A tryptophan on a helix of the mini-circle protein from Nocardioidaceae offers a broad, flat ring for a partner to lean on. Around it, this target presents more aromatic side chains and loops rich in aspartate, glutamate and arginine.

The target sequence is: MSVDRVAPPLDGDERATLLGFLGYHRDTLRLKVAGLTGAQLDQTLAPSTMTLGGMVKHLAFVEHWWFRCILLGEDYGEPWASVDWEADADWDWHSAVDDTPEELLALLAAEIAESDRIVHAAAGLDQLSVRSGRTGAPFSLRWILTHLVEEYARHNGHADLIRESIDGTVGE

The starting design, a 77-residue minibinder, is: MTAQEIFDVKRAERAEILKLPDPDDKLAALDALWDETARLFEENPPPDGFGLDSSPFTFDYAEKVTVSKRTAVLAER

A model of the two together, with the target as the first chain:
């Protein structure tokens, strides 16, 4: 199964540009995990303990965290609501081994869909989050979208190397 | 205060909040805990360098735990 990526707009406004790059990197992650078995999704590239499966689940949680929890101030939905985060702060990464590739991708797709609905309903890029960060100040939606692009791009760089180590597939 | 001292104090405060009989009082207190924790870590920055394993002495860990406890209280209502 192939993933066709939509290029970010060359001359779009700020919103279109940020969403275009976010969408591009969401699709890049899906491309980097496409066609792999559960065992392959659990492989690491030493000395890191990161896995592609863990990365998918982590980014699904990152979507949930930044849009639902931070921007809107809402509490966790499932599966995150059932997690004992005090017992395992990296539960998202560690629990990915319990999911099939199809379950992981469906979870990511569901979180992306909810994030898109939230962004579509937002007043604009200047909208401030309900929950604050470590400085006590809220985040703008602009900041959140920019951070999501940053987060996906860094992990896609990790995914490039992990995927190459699994089956020799290269490319950005 | 060190990041460890903040974590220990806030963990103890969270435990006491969860003993309150009224869920609405718990929710209000957990929200206040979030704001105070943010201020304390701004004044006493935790160590840099998050990896896969989140340090228990960071605001990100405290955030995830607080939302977890808040979510559980909402299920009680």
């Amino acid at each position: 199964m192939s993933v066709d990526r939509v290029a970010p707009p060359l001359d779009g406004d700020e919103r279109a540009t940020l969403l275009g790059f976010l969408g591009y990197h969401r699709d890049t992650l899906r491309l980097k995990v496409a066609g792999l078995t559960g065992a392959q999704l659990d492989q690491t590239l030493a000395p890191s303990t990161m896995t592609l499966g863990g990365m998918v689940k982590h980014l699904a949680f990152v979507e949930h965290w930044w849009f639902r929890c931070i921007l809107l101030g809402e509490d966790y939905g499932e599966p995150w609501a059932s997690v004992d985060w005090e017992a395992d702060a990296d539960w998202d990464w560690h629990s990915a081994v319990d999911d099939t590739p199809e379950e992981l991708l469906a979870l990511l797709a569901a979180e992306i869909a909810e994030s898109d609905r939230i962004v579509h309903a937002a007043a604009g890029l200047d909208q401030l989050s309900v929950r604050s960060g470590r400085t006590g100040a809220p985040f703008s939606l602009r900041w959140i979208l920019t951070h999501l692009v940053e987060e996906y791009a860094r992990h896609n760089g990790h995914a490039d190397l992990i995927r190459e180590s699994i089956d020799g597939t290269v490319g950005e | 205060m060190t990041a460890q001292e903040i974590f220990d104090v806030k963990r103890a405060e969270r435990a006491e909040i969860l003993k309150l009989p009224d869920p609405d009082d718990k929710l209000a207190a957990l929200d206040a805990l979030w704001d105070e924790t943010a201020r304390l870590f701004e004044e006493n920055p935790p160590p840099d360098g998050f990896g896969l394993d989140s340090s228990p002495f960071t605001f990100d860990y405290a955030e995830k735990v607080t939302v977890s406890k808040r979510t559980a209280v909402l299920a009680e209502r």

Every structure here, and every gain, loss or tie in binding, is a computational estimate rather than a measurement.

That tryptophan is the target's Trp65. The binder's third helix lies across it, reaching the target's Tyr76 and Glu86 as well. The second helix meets the target loop containing Arg134, and the binder loop between these helices lies against the target's Met50 and Trp93. Each round alters the best design so far, initially the starting design, and is judged against it.

In round 1, predicted affinity with phenylalanine in place of Val67 turns out lower. This third-helix valine nestles against the target's Trp65 and Tyr76, whereas the variant cannot be placed reliably on the target. A large ring may not fit between those aromatics.

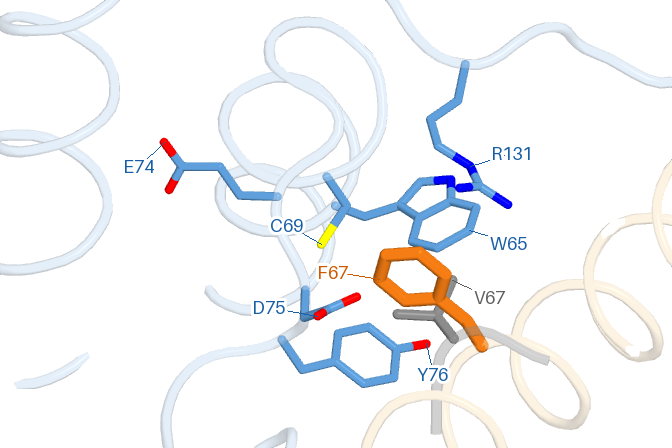
Phenylalanine in place of Val67, with the old side chain gray, the new one orange, and target residues, including Trp65 and Tyr76, blue. These views use one predicted model apiece and draw its polar contacts as dashes; a bond that most other predictions lack is treated as absent in the text.

Round 2 puts aspartate in place of Ser68, and the computed outcome is a decline. The serine, on the third helix, hydrogen-bonds to the backbone of the target's Val83. The variant's position is uncertain, but added negative charge is plausibly unwelcome near the target's Asp84 and Glu86.

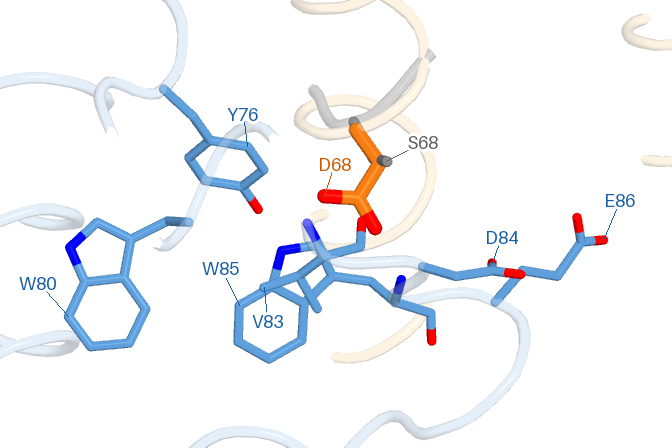
Aspartate in place of Ser68, overlaid on the earlier pose near target Val83, Asp84 and Glu86.

Round 3 brings phenylalanine in place of Tyr61: modelled binding is down. This third-helix tyrosine rests against the target's Glu86 and Ala89 and hydrogen-bonds to the Glu86 backbone. Phenylalanine keeps the ring without the hydroxyl, but with no trustworthy structure for the variant, the cause stays open.

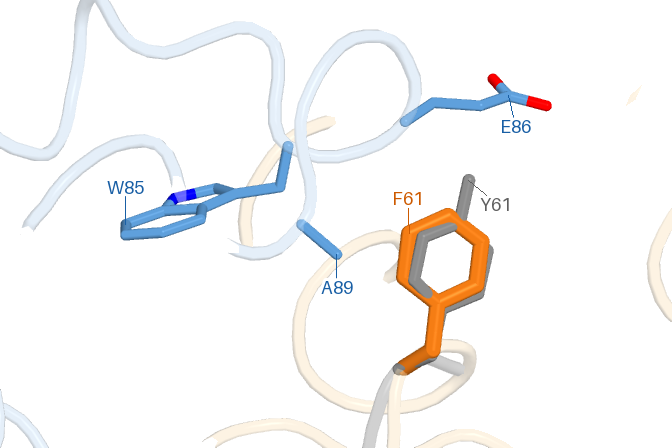
Phenylalanine in place of Tyr61, beside target Trp85, Glu86 and Ala89.

For round 4, with arginine in place of Glu63, predicted binding deteriorates. The glutamate, on the third helix, lies against the target's Trp65. Arginine often stacks well on tryptophan, yet no convincing complex emerges, perhaps because the target's nearby arginines repel it.

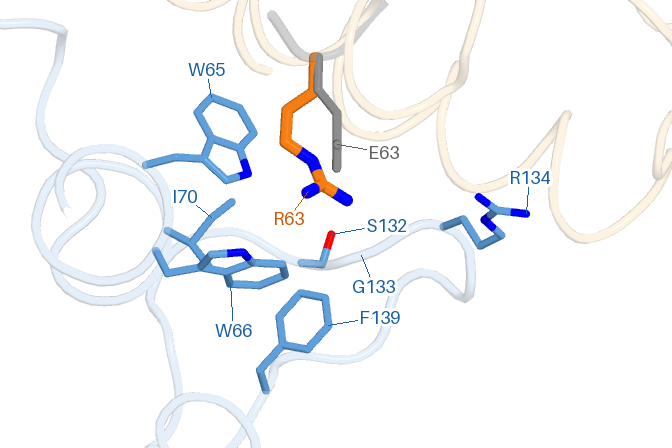
Arginine in place of Glu63, overlaid on the earlier pose near target Trp65 and Arg134.

Incorporating isoleucine in place of Leu74 in round 5 is expected to reduce affinity. The leucine, near the end of the third helix, touches the target's Asp75. The variant has no dependable placement; branching closer to the backbone might disturb that fit.

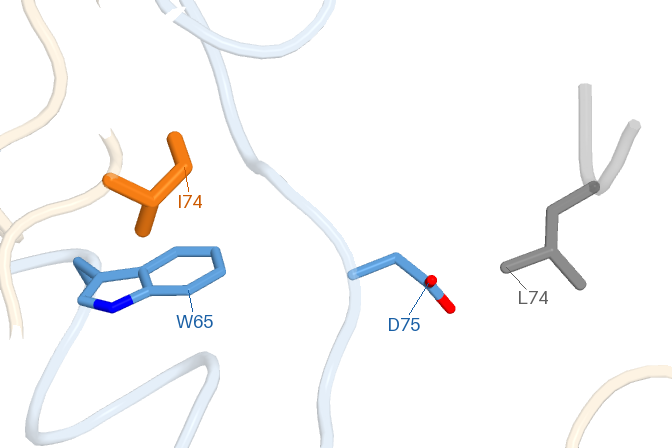
Isoleucine in place of Leu74, overlaid on the earlier pose near target Trp65 and Asp75.

In round 6, computed affinity with isoleucine in place of Leu52 comes out about the same. This loop position keeps its contacts with the target's Met50 and Trp93 while losing Thr49, suggesting that either hydrophobic shape suits the patch. Leucine stays.

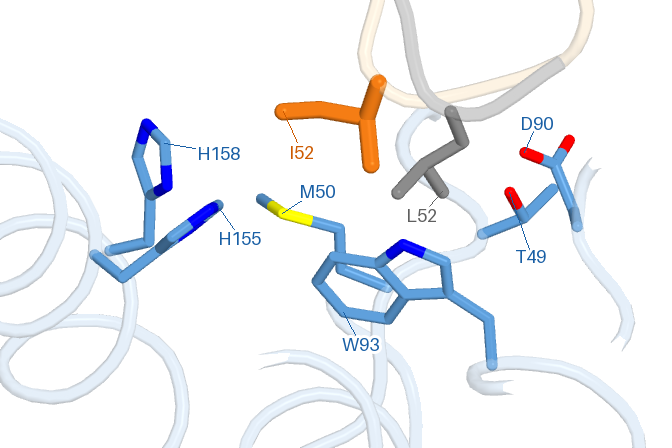
Isoleucine in place of Leu52, beside target Thr49, Met50 and Trp93.

Round 7 introduces methionine in place of Arg11, and the predicted result is weaker binding. The arginine, on the first helix, only grazes the target's Glu86, and the variant's arrangement is unresolved. Losing positive charge near an acidic loop could matter, though so faint a contact explains little.

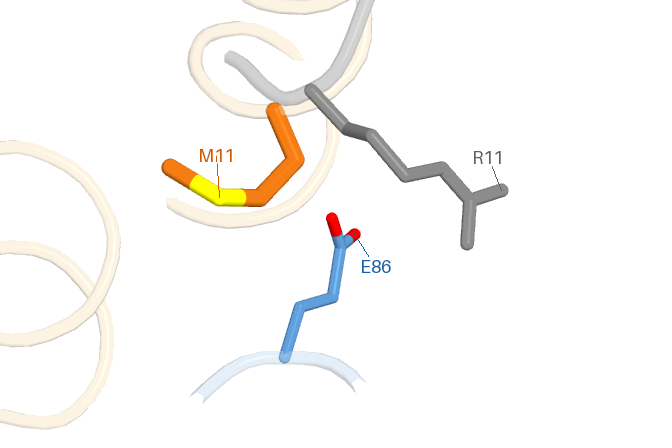
Methionine in place of Arg11, near target Glu86.

Round 8 tries alanine in place of Leu74: computed binding falls. Alanine favors helices but probably cannot reach the target's Asp75 as leucine does. There is no reliable model of the complex to confirm this.

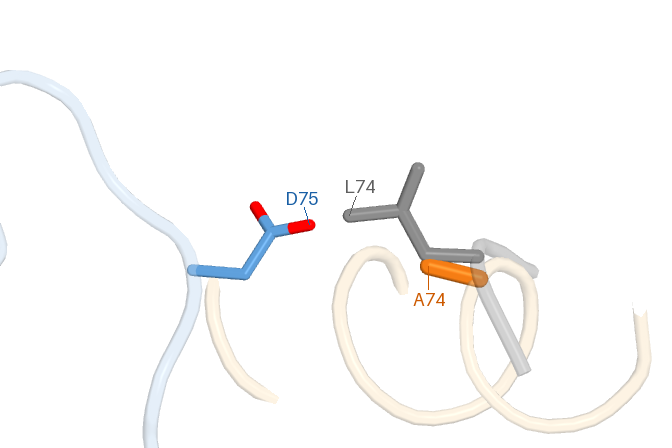
Alanine in place of Leu74, near target Asp75.

For round 9, with phenylalanine in place of Lys64, modelled binding worsens. This third-helix lysine lies against the target's Phe61 and Trp85, hydrogen-bonds to the backbone of Ala89, and bonds through its own backbone to Tyr76. The variant finds no clear position. A rigid ring presumably cannot replace a flexible chain with a polar tip.

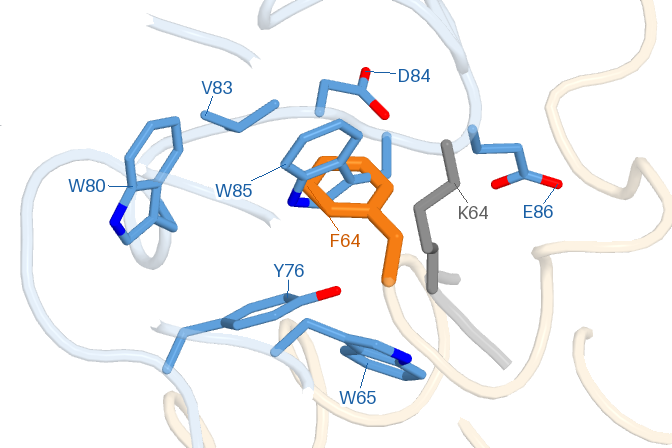
Phenylalanine in place of Lys64, overlaid on the earlier pose near target Trp65, Tyr76 and Trp85.

Using valine in place of Leu74 in round 10 is predicted to lower affinity, again leaving the complex uncertain. Since isoleucine, alanine and valine all fall short, leucine's particular reach and shape may matter beside the target's Asp75. The starting design remains the best design so far.

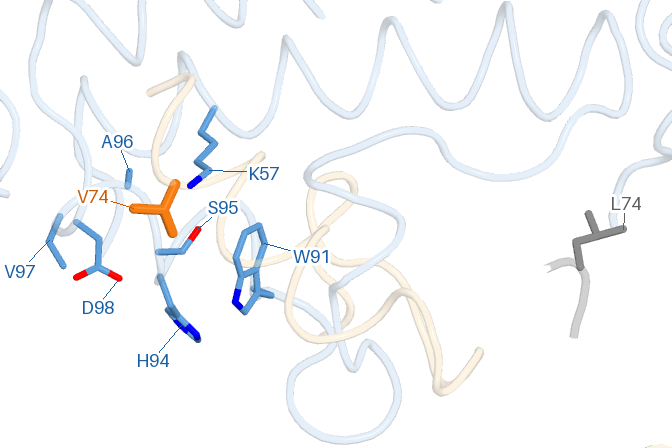
Valine in place of Leu74, overlaid on the earlier pose, with target Lys57, Trp91 and His94 drawn.

In round 11, predicted affinity with tyrosine in place of Thr66 turns out far higher. The threonine, on the third helix, has no consistent target contact, and the tyrosine merely brushes the target's Arg131. The larger changes lie elsewhere. Binder Asp48 gains a salt bridge to target Arg134, binder Asp53 a hydrogen bond to target Thr49, and binder Lys64 a contact with target Trp65. Meanwhile, binder Trp34 stops resting against the target's Trp65, Ile70 and Arg131. The tyrosine may therefore act indirectly, by shifting how the binder sits. This substitution is carried forward.

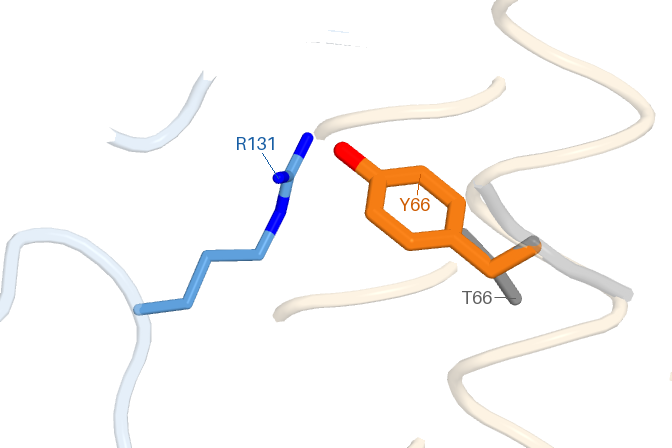
Tyrosine in place of Thr66, near target Arg131.

Round 12 returns to phenylalanine in place of Val67, now alongside Tyr66, and the computed outcome is a steep decline. The ring keeps valine's contacts with the target's Trp65, Tyr76 and Arg131 and adds Cys69. However, binder Lys64 loses its contact with target Trp65 and its hydrogen bond to Tyr76, while binder Pro46 parts from target Arg134. The extra bulk seems to cost the surrounding fit more than it contributes.

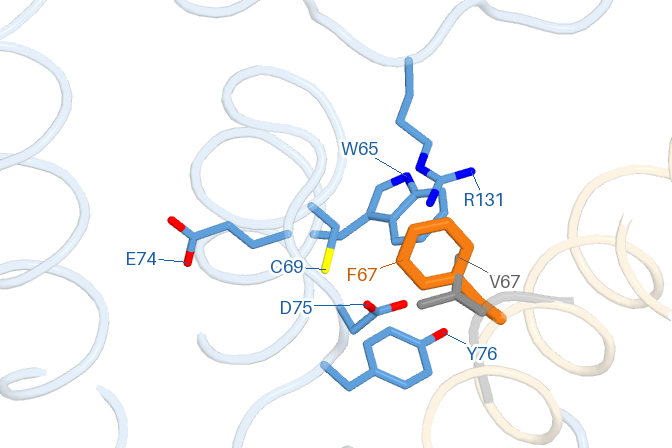
Phenylalanine in place of Val67, among target Trp65, Cys69, Tyr76 and Arg131.

Round 13 revisits phenylalanine in place of Tyr61: predicted binding is roughly flat. The hydrogen bond to the target's Glu86 backbone disappears, but the ring still meets Glu86 and Ala89 and adds Trp85. Binder Asp48 loses its salt bridge, and binder Leu52 leaves target Thr49 and Met50. Compared with round 3, the hydroxyl appears more dispensable once Tyr66 is present. Tyr61 is retained.

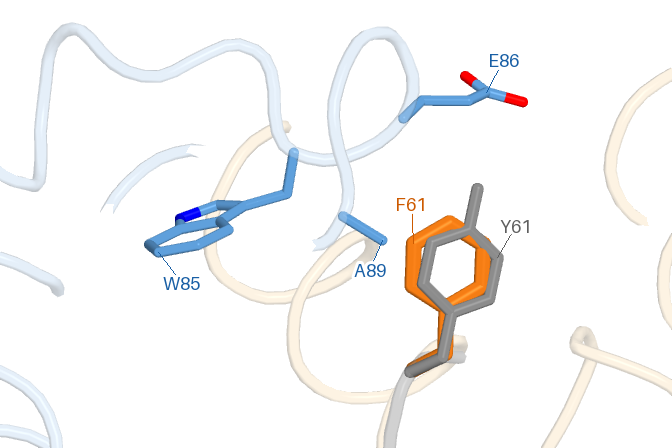
Phenylalanine in place of Tyr61, with target Trp85, Glu86 and Ala89.

For round 14, with arginine in place of Glu42, modelled binding is essentially unchanged. Either side chain rests on the target's Thr135 from the second helix, so charge seems secondary here. Binder Phe41 and Asn44 gain backbone hydrogen bonds to target Arg134, possibly offsetting the loss of the Asp48 salt bridge and some Leu52 contacts. Glutamate stays.

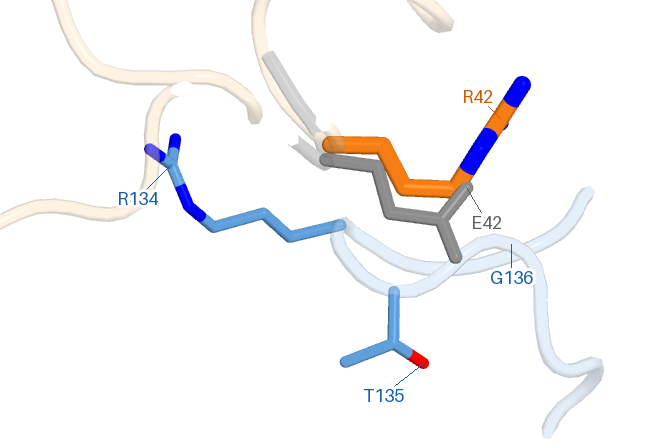
Arginine in place of Glu42, beside target Arg134, Thr135 and Gly136.

Incorporating lysine in place of Arg11 in round 15 is expected to boost affinity. In the Tyr66 design, the arginine forms a salt bridge with the target's Glu86. Lysine hardly reaches that residue, while binder Glu42 gains a contact with target Gly136. These contacts do not readily explain the gain, although lysine preserves the charge that methionine removes. Lys11 joins Tyr66 in the best design so far.

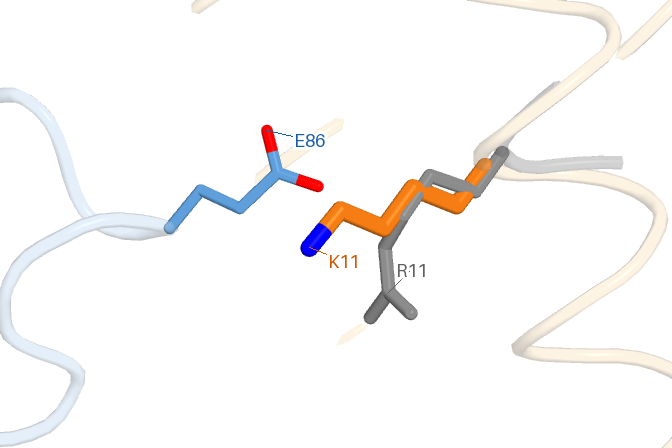
Lysine in place of Arg11, near target Glu86.

In round 16, computed affinity with threonine in place of Pro56 proves much the same. The loop proline sits against the target's Ala89, whereas threonine just skims Arg134. Binder Phe41 engages target Arg134 as binder Pro45 and Asp48 release it, one of several exchanges that apparently balance out. Proline is kept.

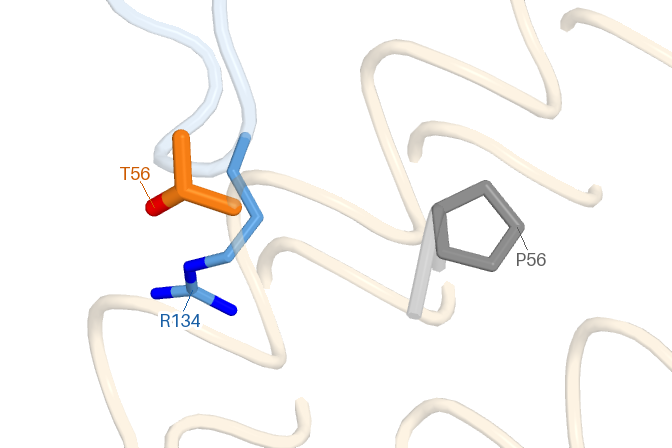
Threonine in place of Pro56 near target Arg134, with the old binder overlaid on the new pose.

Round 17 puts leucine in place of Asp48, and the predicted outcome is no appreciable change. This loop position trades its salt bridge with the target's Arg134 for packing against the same residue, and binder Lys69 loses a salt bridge to target Asp84. Arginine has a hydrocarbon stem as well as a charged tip, which may let it accept either partner. Aspartate stays.

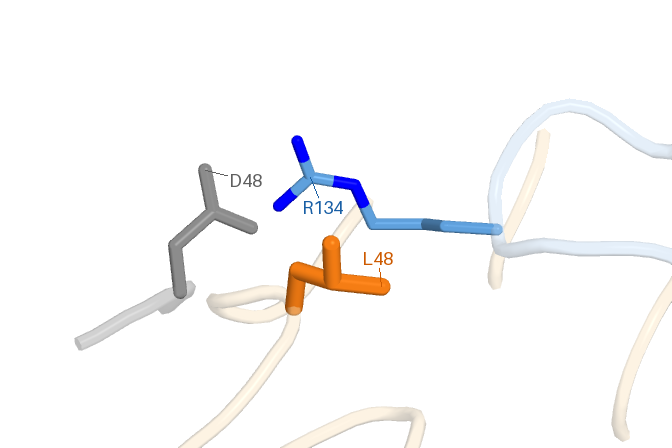
Leucine in place of Asp48 near target Arg134, with the old binder overlaid on the new pose.

The best design overall carries tyrosine in place of Thr66 and lysine in place of Arg11. It is predicted to bind far better than the start, with a confidently modelled interface.

Its sequence is: MTAQEIFDVKKAERAEILKLPDPDDKLAALDALWDETARLFEENPPPDGFGLDSSPFTFDYAEKVYVSKRTAVLAER

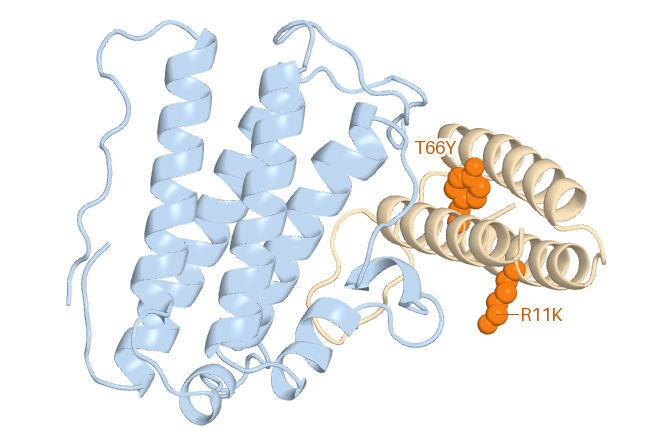
The final complex, with the target pale blue, the binder pale orange, and the side chains of Lys11 and Tyr66 as orange spheres.

The predictions favor a binder whose third helix fits closely against the target's aromatics. They prefer compact Val67 against target Trp65 and Tyr76, flexible Lys64 against target Phe61 and Trp65, and Glu63 and small, neutral Ser68 alongside. Leu74 is preferred beside target Asp75, and Tyr66 brings the largest computed gain despite little direct contact.

Around this core, the favored design meets acidic residues with positive ones: binder Arg14 pairs with target Glu86, binder Lys69 with Asp84 and Glu86, and binder Arg70 with Asp75. Lysine is the preferred residue tried at binder position 11. In the loop, leucine or isoleucine at position 52 covers the target's Met50 and Trp93, while binder positions 42, 48 and 56 tolerate the alternatives tried.

The predictions argue against phenylalanine at binder positions 64 and 67, arginine at 63, aspartate at 68, methionine at 11, and isoleucine, valine or alanine at 74. Most of those were tried only on the starting design, and position 61 shows that a substitution's cost can depend on the rest of the binder. The firmest warning is against a bulky ring at 67, which lowers predicted binding both with and without Tyr66.